Mutating an antibody against an IDEAL domain protein

The starting design is an antibody Fv that sits across the helices of an IDEAL domain-containing protein from Macrococcus. All structures and effects on binding described here are computed, so they are plausible guesses rather than measurements.

Target sequence: MQQLNQNGLEMFIGNLNNLYIELLIEDAMRENQKREYQQLIEESLLNHNEQDFLLYTTALKKLEAI

Starting design: VH: EVQLQQSGTVLARPGTSVKMSCKASGYIFTSYPIHWVKQRPGQGLEWIGSINPSNGNTNYKQKFKGKAKLTAVTSASTAYMEVNSLTNEDSAVYYCTRETFLMQFAYWGQGTLVTVSA VL: DIQMTQTTSSLSASLGDRVTIGCRASQDILKFLNWYQQKPDGAVRLLIYYASYLQSGVPSRFSGSGSGTHFSLTISNLEQEDIGTYFCHQYLSDPPTFGSGTKLEIK

A model of the two together, with the target as the first chain:
């Protein structure tokens, strides 16, 4: 069985770090967009705008699909 | 660095099948879906479907259900697409691409050219 | 399905120009729109996501704007390497769909 050499270990650690950073950025973006649509949904309810409500709800559901 | 390396050009006869590959490197393969996109010569891009490598779940555009089959082998970090019952309409370049966030296709393979001729 | 229309199929411009490429959706897609560049050799890269965010590694001379049904990609200070075909892409409604493309040539 081949042993993981030092270059292989460095690449594996690098991939984990890149994934961690990528996931943090993606999570922040997702949460920011979700807040925007949550606010827009509330505004559409206050304004009785059914078309906007359905549209913004569709967007929020898209963002909540993890 | 994220890379998607696709298999080479295919020359095929009508009525046969082709299976092409997309080997991923530079990231954790099971963390992101792989999508497939078709481009006929001189035409735009058409989404075929996607596969989640962590569980094998697939989604297809309706016209490709039963026509294309998406699979993934996680131990090889490779996604596959099989296109059956080939006709001239299947002659195209086929791309694999990895989303970053909600179908933001940040990473693309180089494409696989499939030519179907009698 | 949502149709994405790029009325201009081909565009010719000079080095250093400001170029704007348009894209229209058949229904409201909010800001769920990306822009891609396809080089003459077939290589594709993401330029703009969520209508206006610049992808990492893409030069800042690229910018995107719009929401709802009308969107624009702007290239300031056109360079030789910008030759290619530009596609918009909506991802709010399944199936995701692409525009037919705008081919950019340098005169």
């Amino acid at each position: 069985m081949q042993q993981l050499n030092q270059n292989g270990l460095e690449m594996f650690i690098g991939n984990l770090n890149n994934l961690y950073i990528e996931l943090l950025i993606e999570d922040a973006m997702r949460e920011n967009q979700k807040r925007e649509y949550q606010q827009l949904i509330e505004e559409s309810l206050l304004n009785h705008n059914e078309q906007d409500f359905l549209l913004y709800t569709t967007a929020l559901k898209k963002l909540e699909a993890i | 660095e994220v890379q998607l390396q696709q298999s080479g050009t295919v020359l095929a006869r009508p009525g046969t099948s082709v299976k092409m590959s997309c080997k991923a490197s530079g990231y954790i393969f099971t963390s992101y879906p792989i999508h497939w996109v078709k481009q006929r010569p001189g035409q735009g891009l058409e989404w075929i479907g996607s596969i989640n490598p962590s569980n094998g779940n697939t989604n297809y555009k309706q016209k490709f259900k039963g026509k294309a089959k998406l699979t993934a082998v996680t131990s090889a970090s490779t996604a596959y697409m099989e296109v059956n019952s080939l006709t001239n309409e299947d002659s195209a370049v086929y791309y694999c691409t990895r989303e970053t966030f909600l179908m933001q296709f940040a990473y693309w393979g180089q494409g696989t050219l499939v030519t179907v001729s009698a | 399905d949502i149709q994405m229309t790029q009325t201009t199929s081909s565009l010719s411009a000079s080095l250093g120009d400001r170029v704007t490429i348009g894209c229209r959706a058949s229904q409201d897609i909010l800001k769920f729109l990306n822009w891609y560049q396809q080089k003459p050799d077939g290589a594709v890269r993401l330029l703009i996501y969520y209508a206006s965010y610049l992808q990492s590694g893409v030069p800042s001379r690229f910018s995107g704007s719009g929401s709802g049904t009308h969107f624009s990609l702007t290239i300031s200070n056109l360079e030789q390497e910008d030759i290619g075909t530009y596609f918009c892409h909506q991802y709010l409604s399944d199936p995701p769909t692409f525009g037919s493309g705008t081919k950019l040539e340098i005169k």

Numbering is sequential along each chain. Antibody residues are labelled VH or VL, and unlabelled residues are the target's.

VH Tyr32 hydrogen bonds to the acidic Glu22 and Glu26, and VH Arg98 forms a salt bridge with Glu22. In CDR-H3, VH Phe101 rests on Met29 and Arg30. VL covers a largely hydrophobic patch of Tyr37, Leu55, Tyr56 and Ala59, and makes polar contacts with Lys62.

The first candidate mutates VL Leu30 to Lys in CDR-L1. According to the prediction, it binds far worse than the starting design. The leucine lies against Tyr37, Leu55 and Tyr56, whereas the lysine variant cannot be placed reliably. Burying a charge in this patch is probably costly.

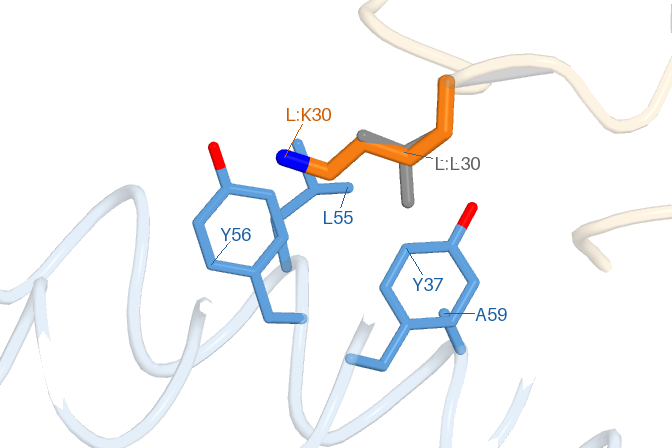
VL Leu30 (gray) to Lys (orange), overlaid on the earlier pose, with target Tyr37, Leu55, Tyr56 and Ala59 in blue. Dashes in these pictures mark polar contacts in a single prediction; a bond that most other predictions lack is treated as absent in the text.

The predicted effect of VH Leu102 to Val, in CDR-H3, is about neutral. The shorter side chain keeps Lys62 but gives up Leu63, which VL Phe32 picks up, perhaps in compensation. The leucine stays.

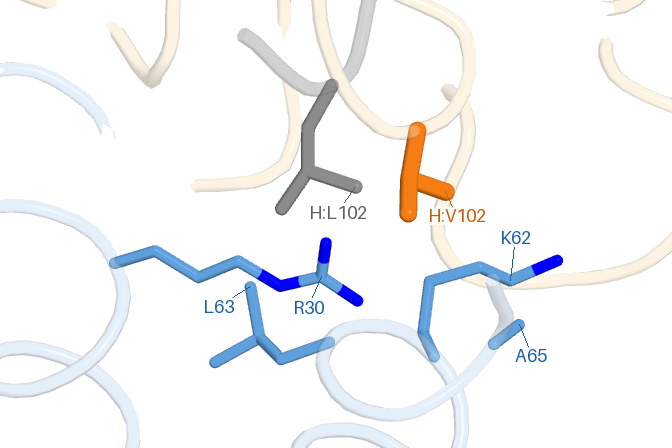
VH Leu102 to Val, with target Arg30, Lys62 and Leu63.

A candidate combining VH Gly26 to Phe, VL Leu92 to Tyr and VL Asp94 to Glu is set against the starting design, and its predicted binding is far inferior. Originally, the glycine grazes Asn15, while in CDR-L3 the leucine meets Ala59 and the aspartate pairs with Lys62. No dependable pose emerges. The larger replacements may crowd the interface, but none can be singled out.

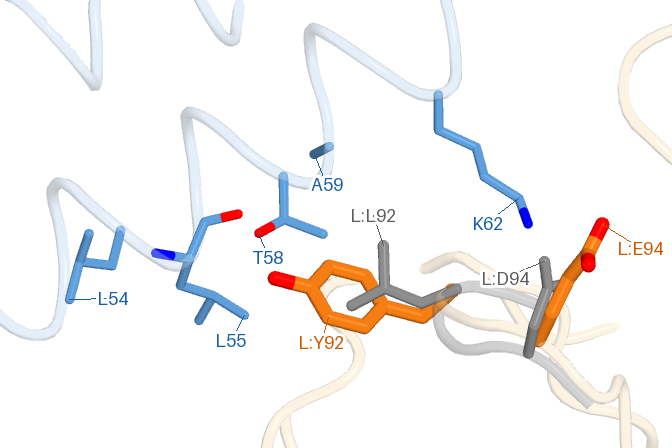
VL Leu92 to Tyr and VL Asp94 to Glu, overlaid on the earlier pose, with target Thr58, Ala59 and Lys62.

Mutating framework residue VL Tyr49 to Leu is predicted to improve binding. Contact with Met29 becomes fainter, but VH Ser31 gains Leu19 and VH Phe101 gains Leu63. The smaller side chain may let VH settle closer. This becomes the best design so far.

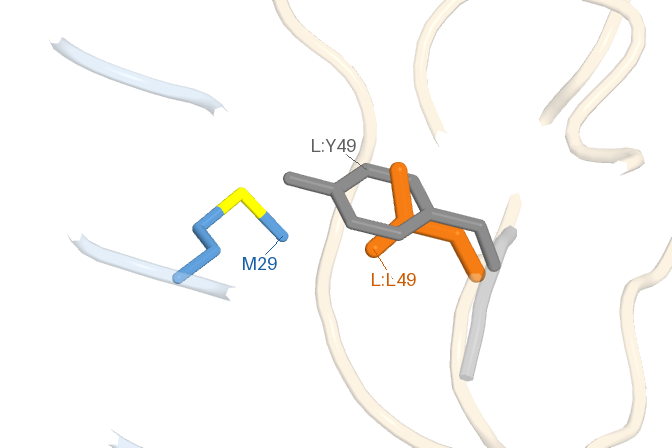
VL Tyr49 to Leu, with target Met29.

The computed effect of VH Tyr32 to Arg, VH Phe101 to His and VL Tyr53 to Ile together is about neutral. The arginine forms salt bridges with Glu22 and Glu26, and the isoleucine brushes Met29, but the histidine lacks the phenylalanine's contacts with Met29, Leu63 and Ile66. Gains and losses may cancel, and nothing is kept.

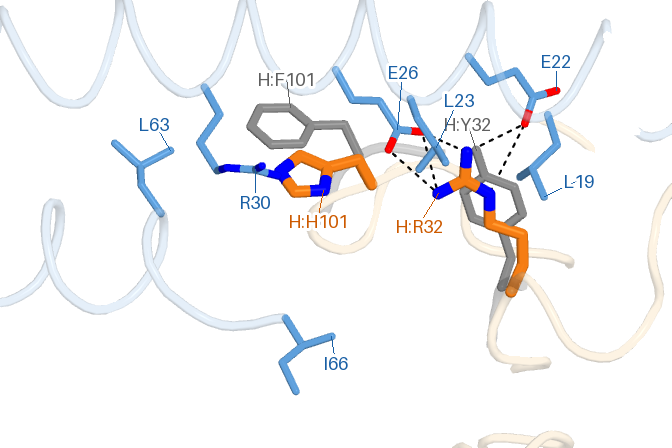
VH Tyr32 to Arg and VH Phe101 to His, with target Glu22, Glu26 and Arg30.

With VL Leu49 to His, modelled binding is much like that of the best design so far. Either side chain only skims Met29, and the leucine is retained.

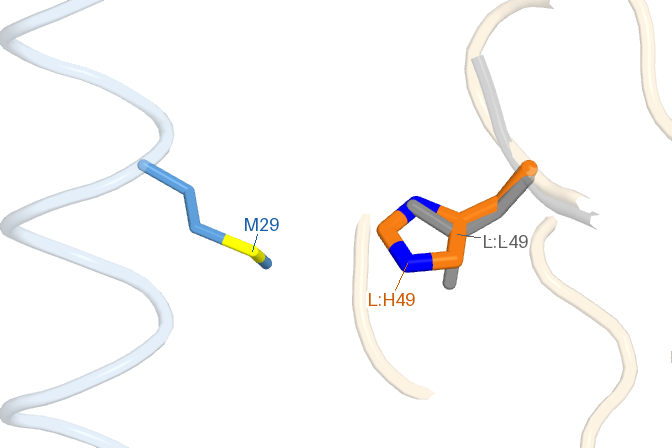
VL Leu49 to His, with target Met29.

According to the prediction, a candidate with VH Phe101 to His, VH Gln104 to His and VL Ser93 to Lys binds better. VH His101 makes a backbone hydrogen bond to Arg30 and keeps Ile66, VL Lys93 newly reaches Thr58, and VH position 104 has no lasting contact in either form. VH Thr100 also gains Glu26, while CDR-H1 loses some contacts. The credit cannot be divided, and all three mutations are carried forward.

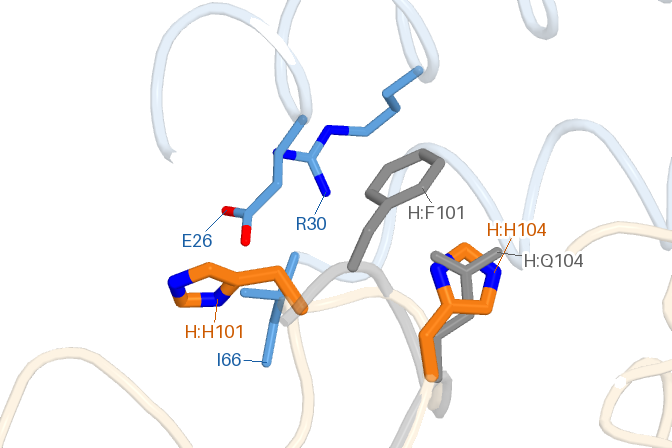
VH Phe101 to His and VH Gln104 to His, with the old binder overlaid on the new pose, beside target Glu26, Arg30 and Ile66.

The predicted effect of VH Tyr32 to Arg alone is detrimental. This CDR-H1 tyrosine now only grazes Leu23 and Glu26, and the arginine merely brushes Glu22 and Leu23. Its earlier salt bridges are absent, suggesting that a complementary charge needs suitable geometry as well.

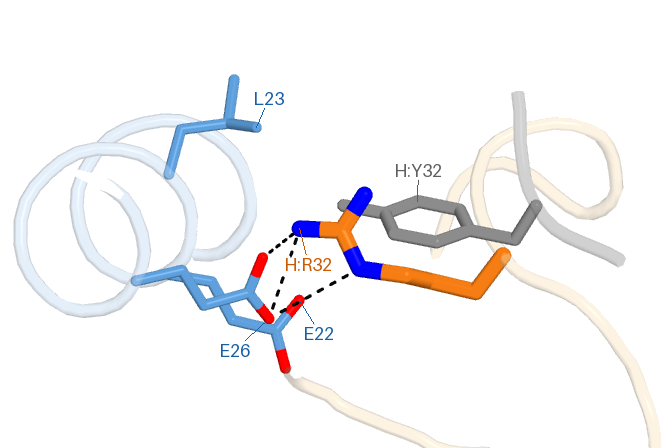
VH Tyr32 to Arg, with target Glu22, Leu23 and Glu26.

Set against the best design so far, a candidate with VH His101 to Phe, VH Met103 to Thr and VL Leu49 to Tyr has inferior predicted binding. The phenylalanine packs broadly, the threonine reaches Ile66 and the tyrosine stays on Met29. However, the backbone hydrogen bond to Arg30 disappears, which may outweigh the added packing.

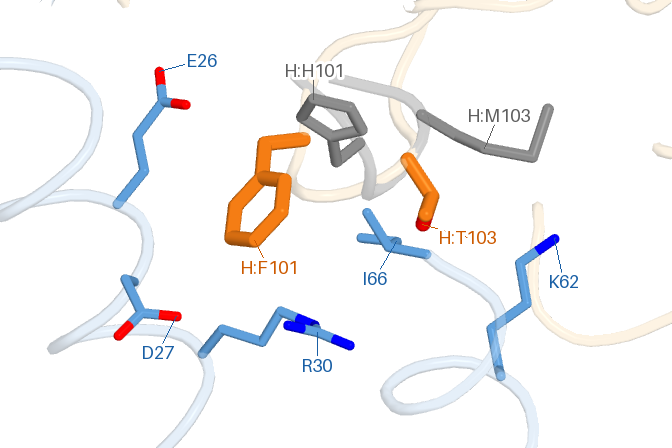
VH His101 to Phe and VH Met103 to Thr, with target Glu26, Asp27, Arg30 and Ile66.

Changing VH Thr100 to Ser is predicted to weaken binding. Without threonine's methyl group, this CDR-H3 residue hardly reaches Glu26, and VL Leu49 loses its hold on Met29. Even a charged target residue seems to offer useful surface for packing.

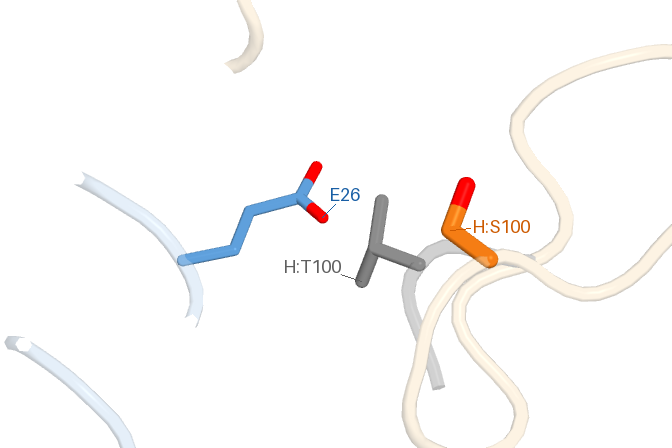
VH Thr100 to Ser, with target Glu26.

The computed effect of VL Leu49 to His, tried in the current background, is favorable. Both side chains rest on Met29, but VH His101 gains a hydrogen bond to Asp27, and VH Leu102 gains Glu26 and Met29. Since this mutation was neutral earlier, its benefit apparently depends on the CDR changes adopted in between. This is now the best design so far.

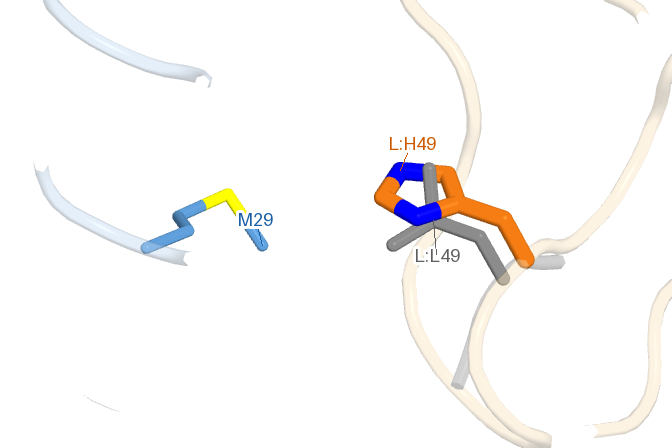
VL Leu49 to His, beside target Met29.

According to the prediction, combining VH Tyr27 to Trp, VH Leu102 to His and VL Tyr50 to Met makes binding far worse. VH Tyr27 has no stable contact, but the leucine lies on Glu26, Met29 and Arg30, and VL Tyr50 meets Gln33 and hydrogen bonds to Tyr37. Losing the leucine's fit or that tyrosine's hydroxyl could matter, though there is no trustworthy pose to check.

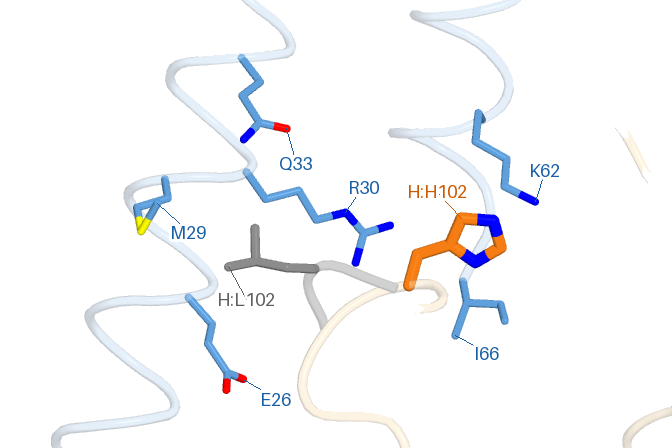
VH Leu102 to His, overlaid on the earlier pose, with target Glu26, Met29 and Arg30.

The predicted effect of VH Leu102 to Phe is strongly detrimental. The ring keeps Arg30 but trades Glu26 and Met29 for Lys62, Leu63 and Ile66. Meanwhile VH Thr100 loses Glu26, and VH His101 loses Leu23 and Asp27. The ring seems to draw the loop away from those partners.

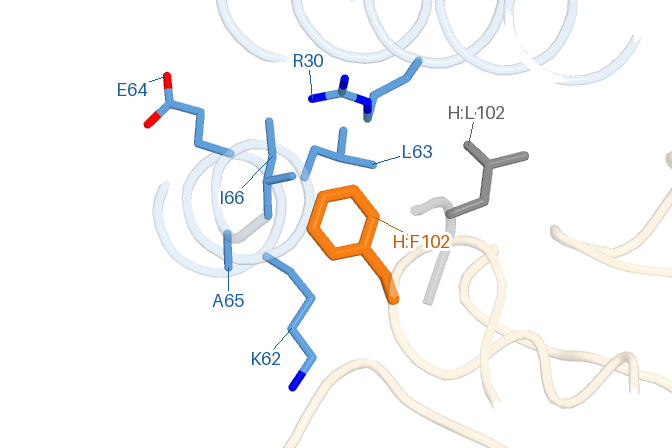
VH Leu102 to Phe, with the old binder overlaid on the new pose, beside target Arg30, Lys62, Leu63 and Ile66.

A candidate with VH Thr100 to Ser, VL Phe32 to Asn and VL Leu92 to Arg is far inferior in modelled binding. The phenylalanine spans Tyr37, Ala59, Lys62 and Leu63, and the leucine covers Thr58 and Ala59. The variant finds no convincing placement. Polar replacements probably suit this surface poorly, although the serine is already unfavorable alone.

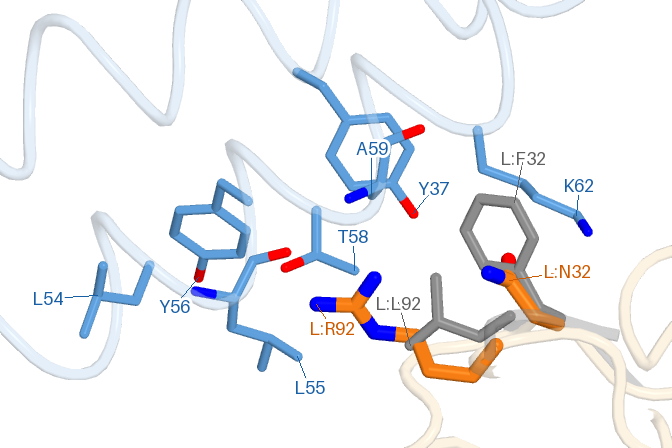
VL Phe32 to Asn and VL Leu92 to Arg, overlaid on the earlier pose, with target Tyr37, Thr58, Ala59 and Lys62.

The VH Leu102 to Ser candidate is expected to bind worse. Serine hydrogen bonds to the backbone of Lys62 but abandons the leucine's packing, and its neighbours lose the same contacts as with phenylalanine. This suggests that a medium-sized aliphatic side chain helps position the loop.

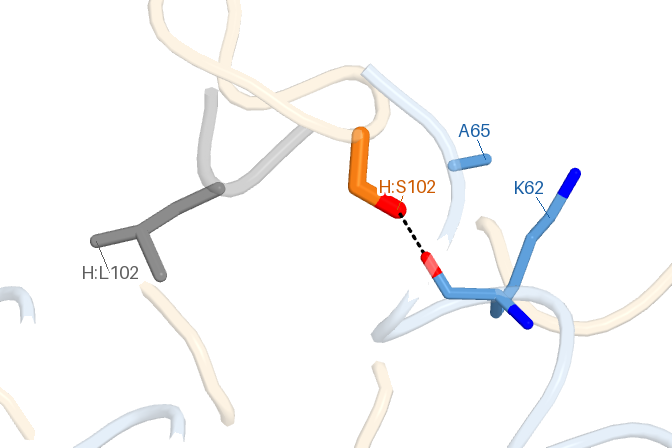
VH Leu102 to Ser, with the old binder overlaid on the new pose, beside target Lys62 and Ala65.

Together, VH Met103 to Asp, VL Asp28 to Ile and VL Leu30 to Tyr have a detrimental predicted effect. The new aspartate exchanges packing on Lys62 and Leu63 for a salt bridge with Lys62. The isoleucine scarcely reaches Leu55, while the tyrosine adds Ala59 and a hydrogen bond to the Leu55 backbone. The pose shifts, and CDR-H3 loses contacts with Leu23, Glu26 and Asp27, which may cost more than the new bonds return.

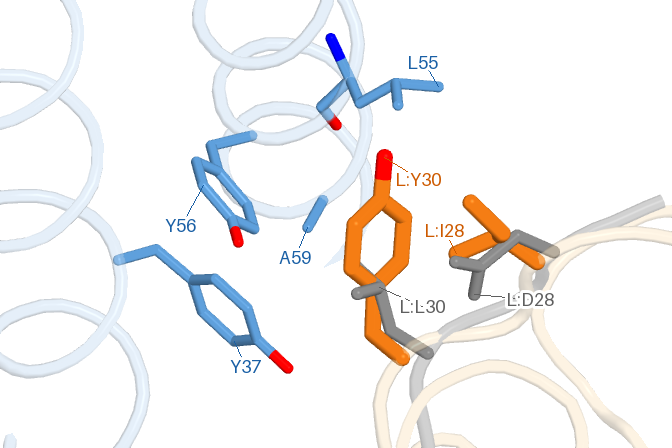
VL Leu30 to Tyr and VL Asp28 to Ile, with target Tyr37, Leu55, Tyr56 and Ala59.

With VH Tyr107 to His, predicted binding is about level with the best design so far. A hydrogen bond from CDR-H3 to Glu22 disappears, so it presumably contributes little. The mutation is not kept.

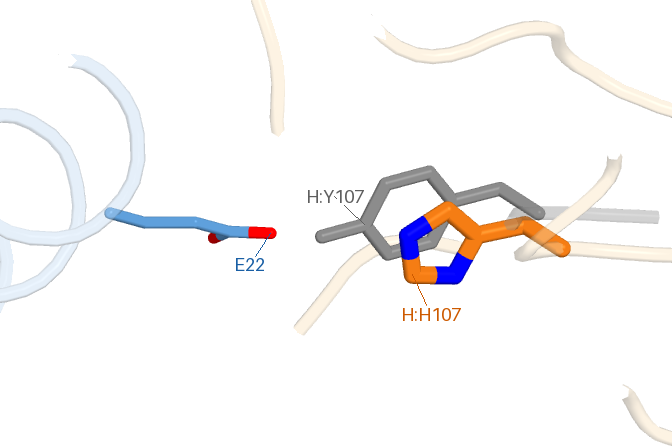
VH Tyr107 to His, with target Glu22.

The best design overall carries VH Phe101 to His, VH Gln104 to His, VL Tyr49 to His and VL Ser93 to Lys. It is predicted to bind far better than the start, with moderate confidence in the modelled interface.

Final design: VH: EVQLQQSGTVLARPGTSVKMSCKASGYIFTSYPIHWVKQRPGQGLEWIGSINPSNGNTNYKQKFKGKAKLTAVTSASTAYMEVNSLTNEDSAVYYCTRETHLMHFAYWGQGTLVTVSA VL: DIQMTQTTSSLSASLGDRVTIGCRASQDILKFLNWYQQKPDGAVRLLIHYASYLQSGVPSRFSGSGSGTHFSLTISNLEQEDIGTYFCHQYLKDPPTFGSGTKLEIK

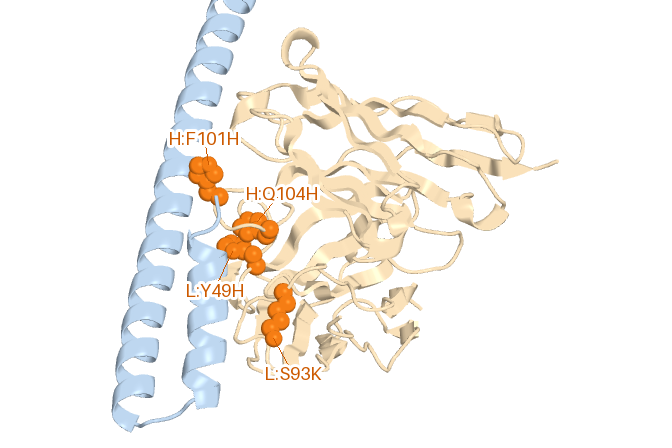
The final complex, with the target pale blue, the binder pale orange and side chains that differ from the start as orange spheres.

For this target, the predictions favor a CDR-H3 seated against the stretch from Leu23 to Arg30. That means threonine at VH 100 for packing, histidine at VH 101 for hydrogen bonding, and an aliphatic side chain such as leucine at VH 102. With this loop, histidine is preferred at VL 49, beside Met29. The favored design also keeps hydrophobic VL Leu30, VL Phe32 and VL Leu92 over the patch around Tyr37 and Ala59, with VL Tyr50 bonded to Tyr37 and VL Asp94 paired with Lys62. The predictions argue against placing charges on that patch, using an aromatic or small polar residue at VH 102, or adding contacts that pull CDR-H3 out of its seat.